User: The target is a Pseudomonas sensor histidine kinase, possibly a single domain of it: MTDPHVDREVLDTLREVMEDGYTELLETFLADSQSRLHELQDSTSAKALSDVAHSFKGSASNMGAVRLAELCQDLESNAKDKSPEALAQLVADIHSEFAEVRPVYESEKHHAHIH

The starting design is a 77-residue minibinder: PPNLTPEEREEAIRRRKPMARELIRRAKAHAAERGESPDEAERVVEKVFAGVRLLAGAVLSHEDVEAIVEEVRRESQ

Co-folded model of the target and the binder:
Amino acid sequence: MTDPHVDREVLDTLREVMEDGYTELLETFLADSQSRLHELQDSTSAKALSDVAHSFKGSASNMGAVRLAELCQDLESNAKDKSPEALAQLVADIHSEFAEVRPVYESEKHHAHIH
Amino acid sequence: PPNLTPEEREEAIRRRKPMARELIRRAKAHAAERGESPDEAERVVEKVFAGVRLLAGAVLSHEDVEAIVEEVRRESQ
């Protein structure tokens, strides 16, 4: 089954290969993501938004957060051409998508810790 | 990334290279055990390098992280 928000094959591969490091990887991703969200909220220019979106896209894609990566790609590519209202909506959509996927990564972290 | 002294930076690099080598070795062994094609194996290896970047990037600069990845990638070819 294909999850439109999270690519579980990416997570399964990382869990199998990273072993003991998988929990640290999940924790690092969650912390990094929260930092990027704060930067997006504080950004005052299209250039700053695009730069943060580029970084966030990279980490989201690497961790299988495919929809989050798509939204970040849109922001990275199109920040200069969007109205202030459209930018605010896209940043809000990015926040909402992270909130949607965060429980998946928290659950993975909890599950890995117990085993 | 944090502001590391030169000594702290060298220690962080020294510790992370062997870890990266082991993870790439495991990625290749994983692909070999499953009989995966060369393209599938490469995709697994790249996912593991992405994990290495995320973990090392919490401590080291982007330049240092990429240097580690490039060195390990070169050694593994």
């Amino acid at each position: 089954m294909t999850d439109p928000h999270v690519d579980r094959e990416v997570l399964d591969t990382l869990r199998e290969v990273m072993e003991d490091g998988y929990t640290e990887l999940l924790e690092t991703f969650l912390a990094d993501s929260q930092s990027r969200l704060h930067e997006l909220q504080d950004s005052t220019s299209a250039k700053a938004l695009s730069d943060v979106a580029h970084s966030f896209k990279g980490s989201a894609s690497n961790m299988g957060a495919v929809r989050l990566a798509e939204l970040c790609q849109d922001l990275e590519s199109n920040a200069k051409d969007k109205s202030p209202e459209a930018l605010a909506q896209l940043v809000a959509d990015i926040h909402s998508e992270f909130a949607e996927v965060r429980p998946v990564y928290e659950s993975e972290k909890h599950h890995a810790h117990i085993h | 990334p944090p502001n590391l002294t030169p000594e702290e930076r060298e220690e962080a690099i020294r510790r992370r290279k062997p870890m990266a080598r082991e993870l790439i070795r495991r990625a290749k062994a994983h692909a070999a055990e499953r009989g995966e094609s060369p393209d599938e194996a490469e995709r697994v290896v790249e996912k593991v390098f992405a994990g290495v970047r995320l973990l090392a990037g919490a401590v080291l600069s982007h330049e240092d992280v990429e240097a580690i990845v490039e060195e390990v990638r070169r050694e593994s070819q």

Where do they meet?

Advisor: Binder helices 1 and 2 face a mostly helical site. There the target offers hydrophobic side chains, including Val17, Met18, Leu25, Phe29 and Met63, alongside acidic Glu16, Glu19 and Asp20 and polar Asn62. Every structure and binding outcome here comes from computation rather than experiment. Each mutant is compared with the template, the best design so far.

User: Where does Leu54Val stand relative to the starting template?

Advisor: Far ahead in predicted binding, so it becomes the template. On binder helix 2, leucine rests against target Leu25, Thr28, Phe29 and Met63. Valine keeps these and adds Asn62, suggesting that a shorter hydrophobic side chain seats better. Binder Arg26 also switches its salt bridge from target Glu19 to Asp20, contacts Val17 and hydrogen-bonds to the Met18 backbone.

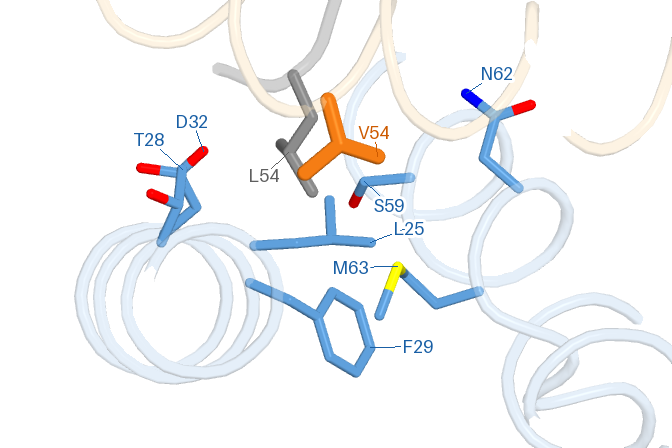
Leu54Val, with the old side chain gray, the new one orange and target residues blue, including Leu25, Thr28, Phe29, Asn62 and Met63. Dashes in these pictures mark polar contacts in a single prediction; only those that persist from model to model count as bonds in the text.

User: Does Ala50Leu weaken the interaction?

Advisor: Yes, it is predicted to weaken it greatly, and the template stays. Alanine on helix 2 lies against target Asn62. Leucine may be too bulky there, but the mutant has no reliably modelled placement to show why.

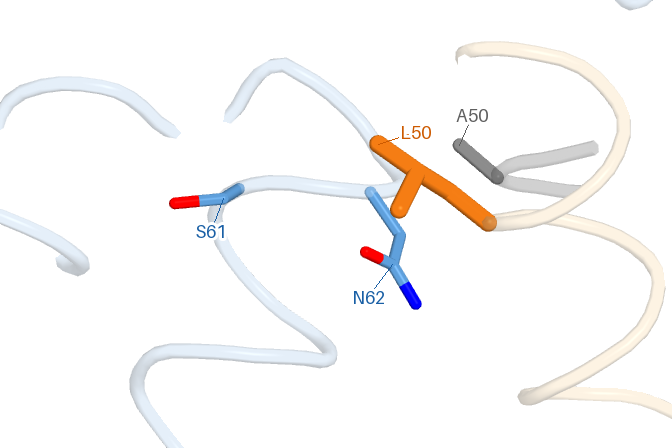
Ala50Leu beside target Ser61 and Asn62.

User: What is the verdict on Arg16His with His30Tyr?

Advisor: Favourable; predicted binding goes up, and both helix 1 edits are kept. His30 hydrogen-bonds to target Glu16 and contacts Val17, while the larger tyrosine ring lies against both. Binder Arg53 also gains contact with target Asn62. Position 16 has no consistent target contact before or after, so Tyr30 is the likelier contributor, though the pair cannot establish that.

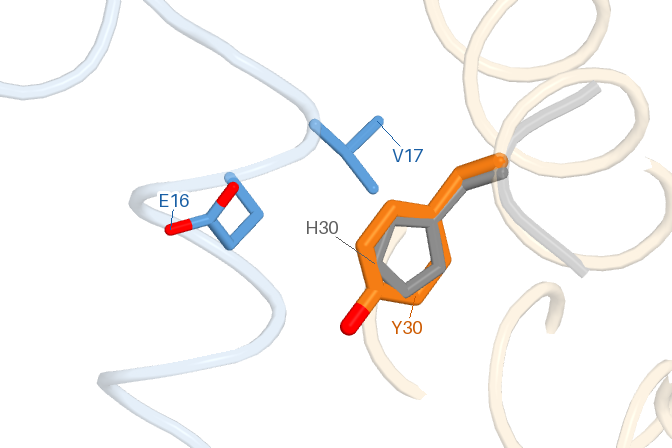
His30Tyr beside target Glu16 and Val17.

User: How does Val48Ile compare with the template?

Advisor: About level in predicted binding, so valine stays. This helix 2 residue already meets target Val17. Isoleucine's extra carbon also reaches Leu14, but binder Arg53 loses target Asn62, possibly offsetting the gain.

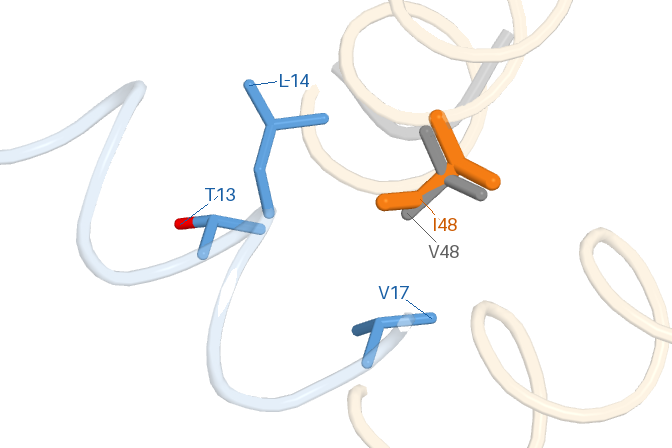
Val48Ile beside target Thr13, Leu14 and Val17.

User: Does Leu55Ser loosen the interaction?

Advisor: Yes, modelled binding weakens, so leucine stays. From helix 2 it covers target Glu24 and Leu25, whereas small, polar serine only grazes Leu25. The lost packing probably outweighs binder Arg26's new bonds to target Glu19 and the Val17 backbone.

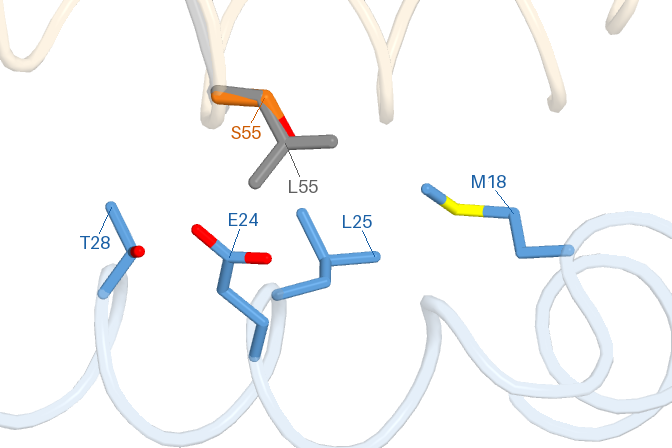
Leu55Ser beside target Met18, Glu24, Leu25 and Thr28.

User: What verdict would you give Gly51Trp with Ala58Lys?

Advisor: Strongly unfavourable; predicted binding falls, and neither is kept. On helix 2, Gly51 skims target Leu14 and Leu25, and Ala58 skims target Thr28 and Asp32. Larger residues might hold the helices apart, but the mutant cannot be placed with confidence, and neither edit can be blamed alone.

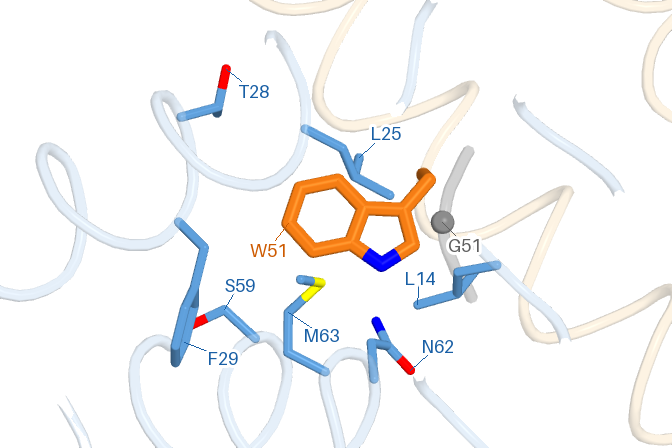
Gly51Trp with target residues including Leu14, Leu25, Phe29 and Met63.

User: Where does Ala50Leu stand on the current template?

Advisor: Far behind in predicted binding, so it is dropped. Leucine contacts target Asn62 as alanine does, but binder Lys47 loses target Val10. The added bulk may lever that stretch of helix 2 away.

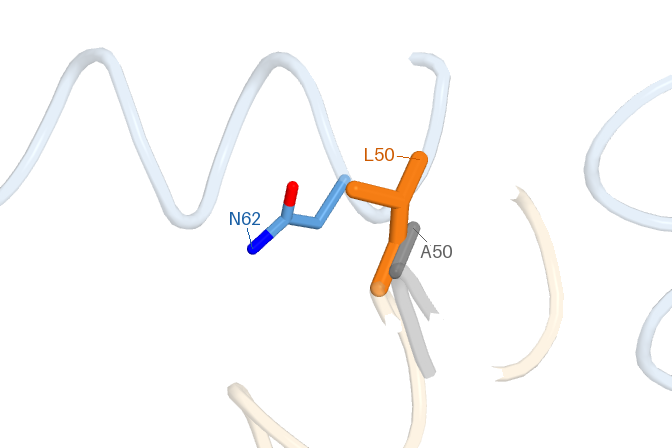
Ala50Leu beside target Asn62.

User: Does Gly51Ala weaken the interaction?

Advisor: No, predicted binding is essentially unaffected, and glycine stays. Where glycine only brushes target Leu14 and Leu25, alanine nestles against both and Met18, while binder Arg53 loses target Asn62. A methyl group apparently fits without net benefit.

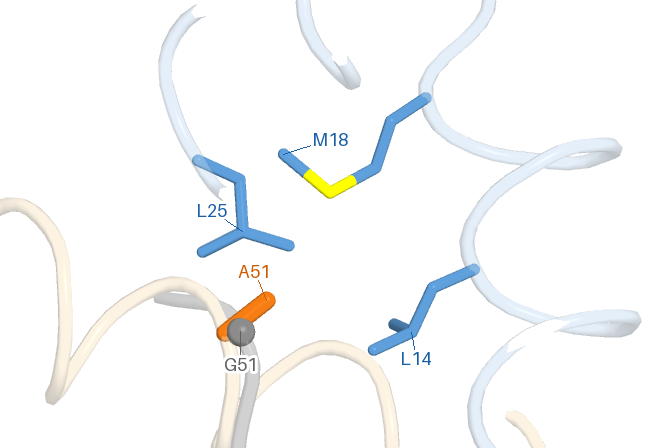
Gly51Ala beside target Leu14, Met18 and Leu25.

User: How would you judge Ala50Gly?

Advisor: Favourable; predicted binding rises, and this becomes the template. Removing the methyl group leaves only a faint contact with target Asn62, and binder Val54 trades target Asn62 for Ser59. Glycine usually costs helix stability, but here it may let helix 2 settle better against the target.

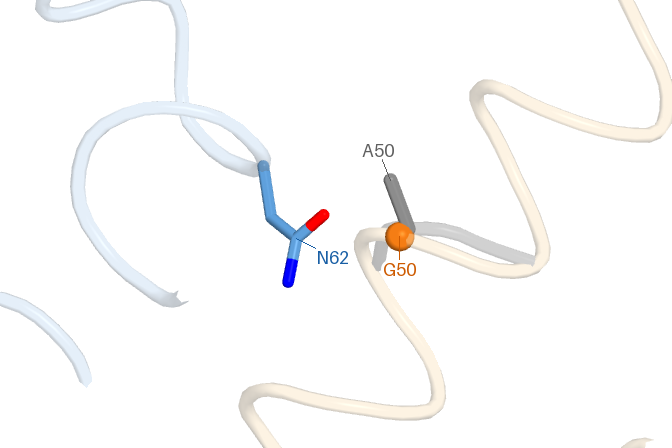
Ala50Gly beside target Asn62.

User: Where does Ala29Glu stand against the template?

Advisor: Roughly level in the predictions, so it is not adopted. Neither residue at this helix 1 position steadily touches the target, which may be why the charge is tolerated. Binder Arg26 gains a hydrogen bond to the target's Val17 backbone without evident benefit.

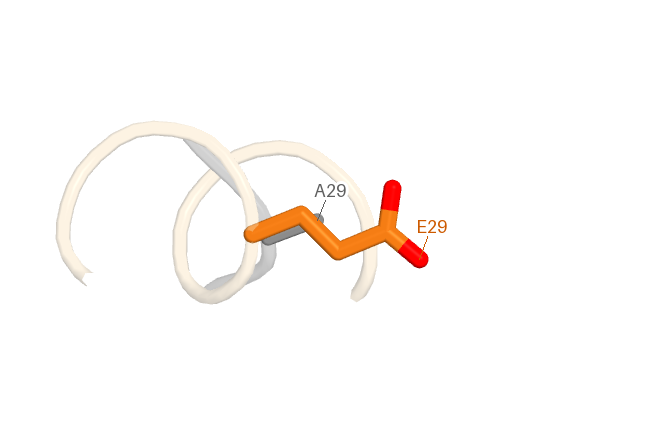
Ala29Glu, with no target residue close enough to draw.

User: Does Val44Ser with Val54Phe weaken the interaction?

Advisor: Yes, predicted binding drops sharply, so both valines stay. Position 44 on helix 2 only grazes target Thr13 either way. Phe54 keeps target Leu25, Thr28, Phe29 and Ser59 but exchanges Met63 for Asp32. Helix 1 contacts shift too, with binder Arg26 losing its bond to the target's Met18 backbone. The ring may be oversized, although its effect cannot be separated from serine's.

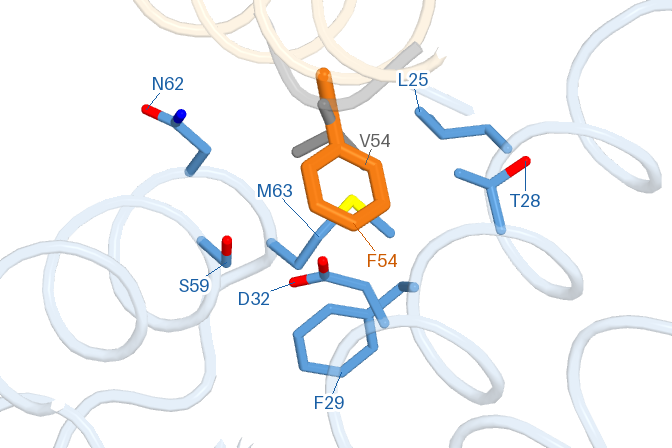
Val54Phe with target residues including Leu25, Phe29, Asp32 and Met63.

User: What is the verdict on Gly51Phe with Ala58Arg?

Advisor: Very unfavourable for predicted binding; the template is unchanged. Gly51 lightly touches target Leu14 and Leu25, as Ala58 does target Thr28 and Asp32, but the mutant yields no dependable arrangement. Crowding is again plausible, from either edit or both.

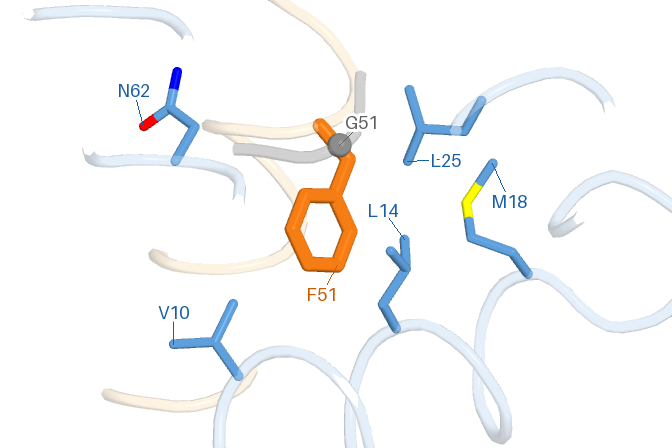
Gly51Phe beside target Val10, Leu14, Met18, Leu25 and Asn62.

User: How does Arg26Lys compare with the template?

Advisor: About level in computed binding, so arginine stays. From helix 1, it hydrogen-bonds to the target's Met18 backbone and forms a salt bridge with Asp20. Lysine pairs with target Glu19 instead, suggesting that this acidic loop accepts either positive side chain.

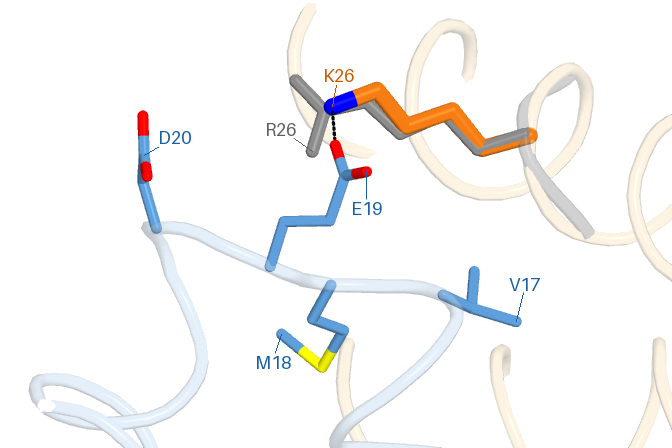
Arg26Lys beside target Val17, Met18, Glu19 and Asp20.

User: Does Gly50Thr weaken the interaction?

Advisor: Yes, the predicted loss is large, and glycine stays. Threonine turns a faint touch on target Asn62 into packing and a hydrogen bond to its backbone, but binder Val54 loses target Ser59. The new bond apparently cannot pay for the added bulk.

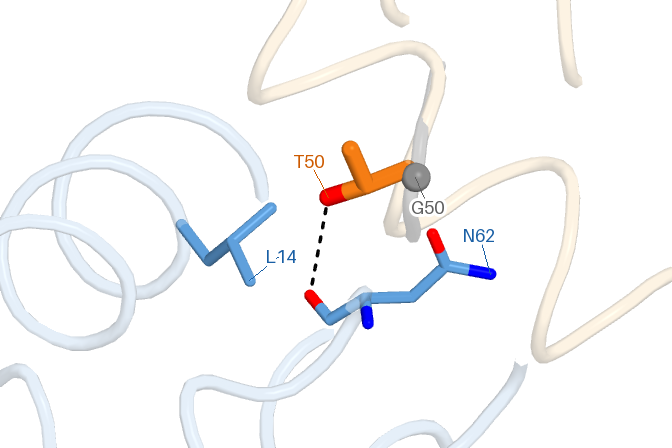
Gly50Thr beside target Leu14 and Asn62.

User: What verdict would you give His16Ala?

Advisor: Neutral; predicted binding is flat, and histidine stays. Neither residue makes a lasting target contact. This supports the inference that His30Tyr drives the gain seen together with Arg16His.

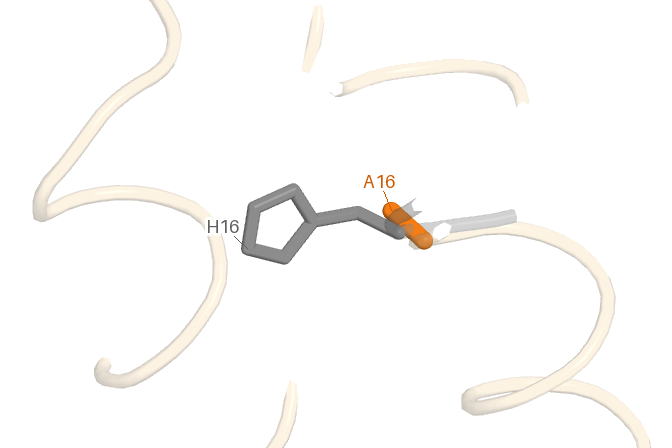
His16Ala, with no target residue close enough to draw.

User: Where does Leu23Val stand against the template?

Advisor: About level in predicted binding, so leucine stays. Both side chains reach target Met18 from helix 1, so the shorter one seems sufficient. Binder Arg26 adds bonds to target Glu19 and the Val17 backbone, with no clear advantage.

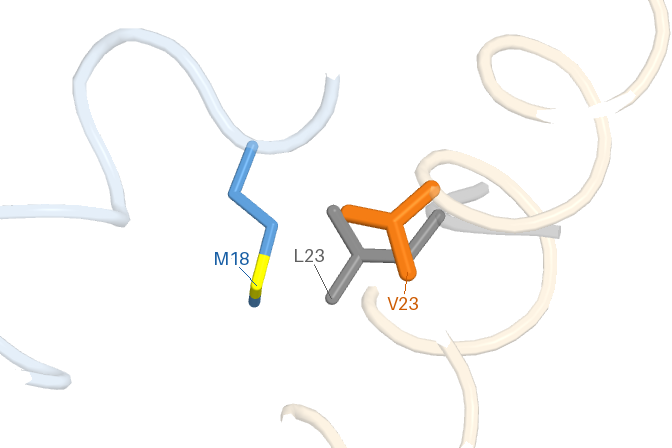
Leu23Val beside target Met18.

User: Which design is best overall?

Advisor: The one carrying Arg16His, His30Tyr, Ala50Gly and Leu54Val. It is predicted to bind far better than the start, with a confidently modelled interface.

Its sequence is: PPNLTPEEREEAIRRHKPMARELIRRAKAYAAERGESPDEAERVVEKVFGGVRVLAGAVLSHEDVEAIVEEVRRESQ

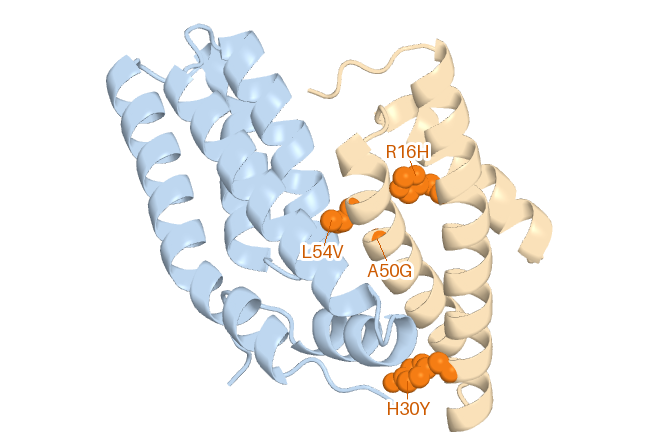
The final complex, with the target pale blue, the binder pale orange and side chains that differ from the start as orange spheres.

User: What does this target want from a binder?

Advisor: The predictions favour compact hydrophobic packing along binder helix 2. Valine is the best residue tried at 54, facing target Leu25, Thr28, Phe29, Ser59 and Met63. Leucine at 55 covers target Glu24 and Leu25, valine or isoleucine at 48 meets target Val17, and binder Lys47 lies against target Val10 and Thr13. Among these, the predictions favour glycine at binder position 50 and glycine or alanine at 51.

On helix 1, they favour leucine or valine at 23 against target Met18, a positive residue at 26 for the acidic loop, and probably tyrosine at 30 against target Glu16 and Val17.

They argue against bulk at 50 and a small polar residue at 55. Aromatics at 51 or 54 and long basic residues at 58 also look risky, though that evidence comes only from paired edits.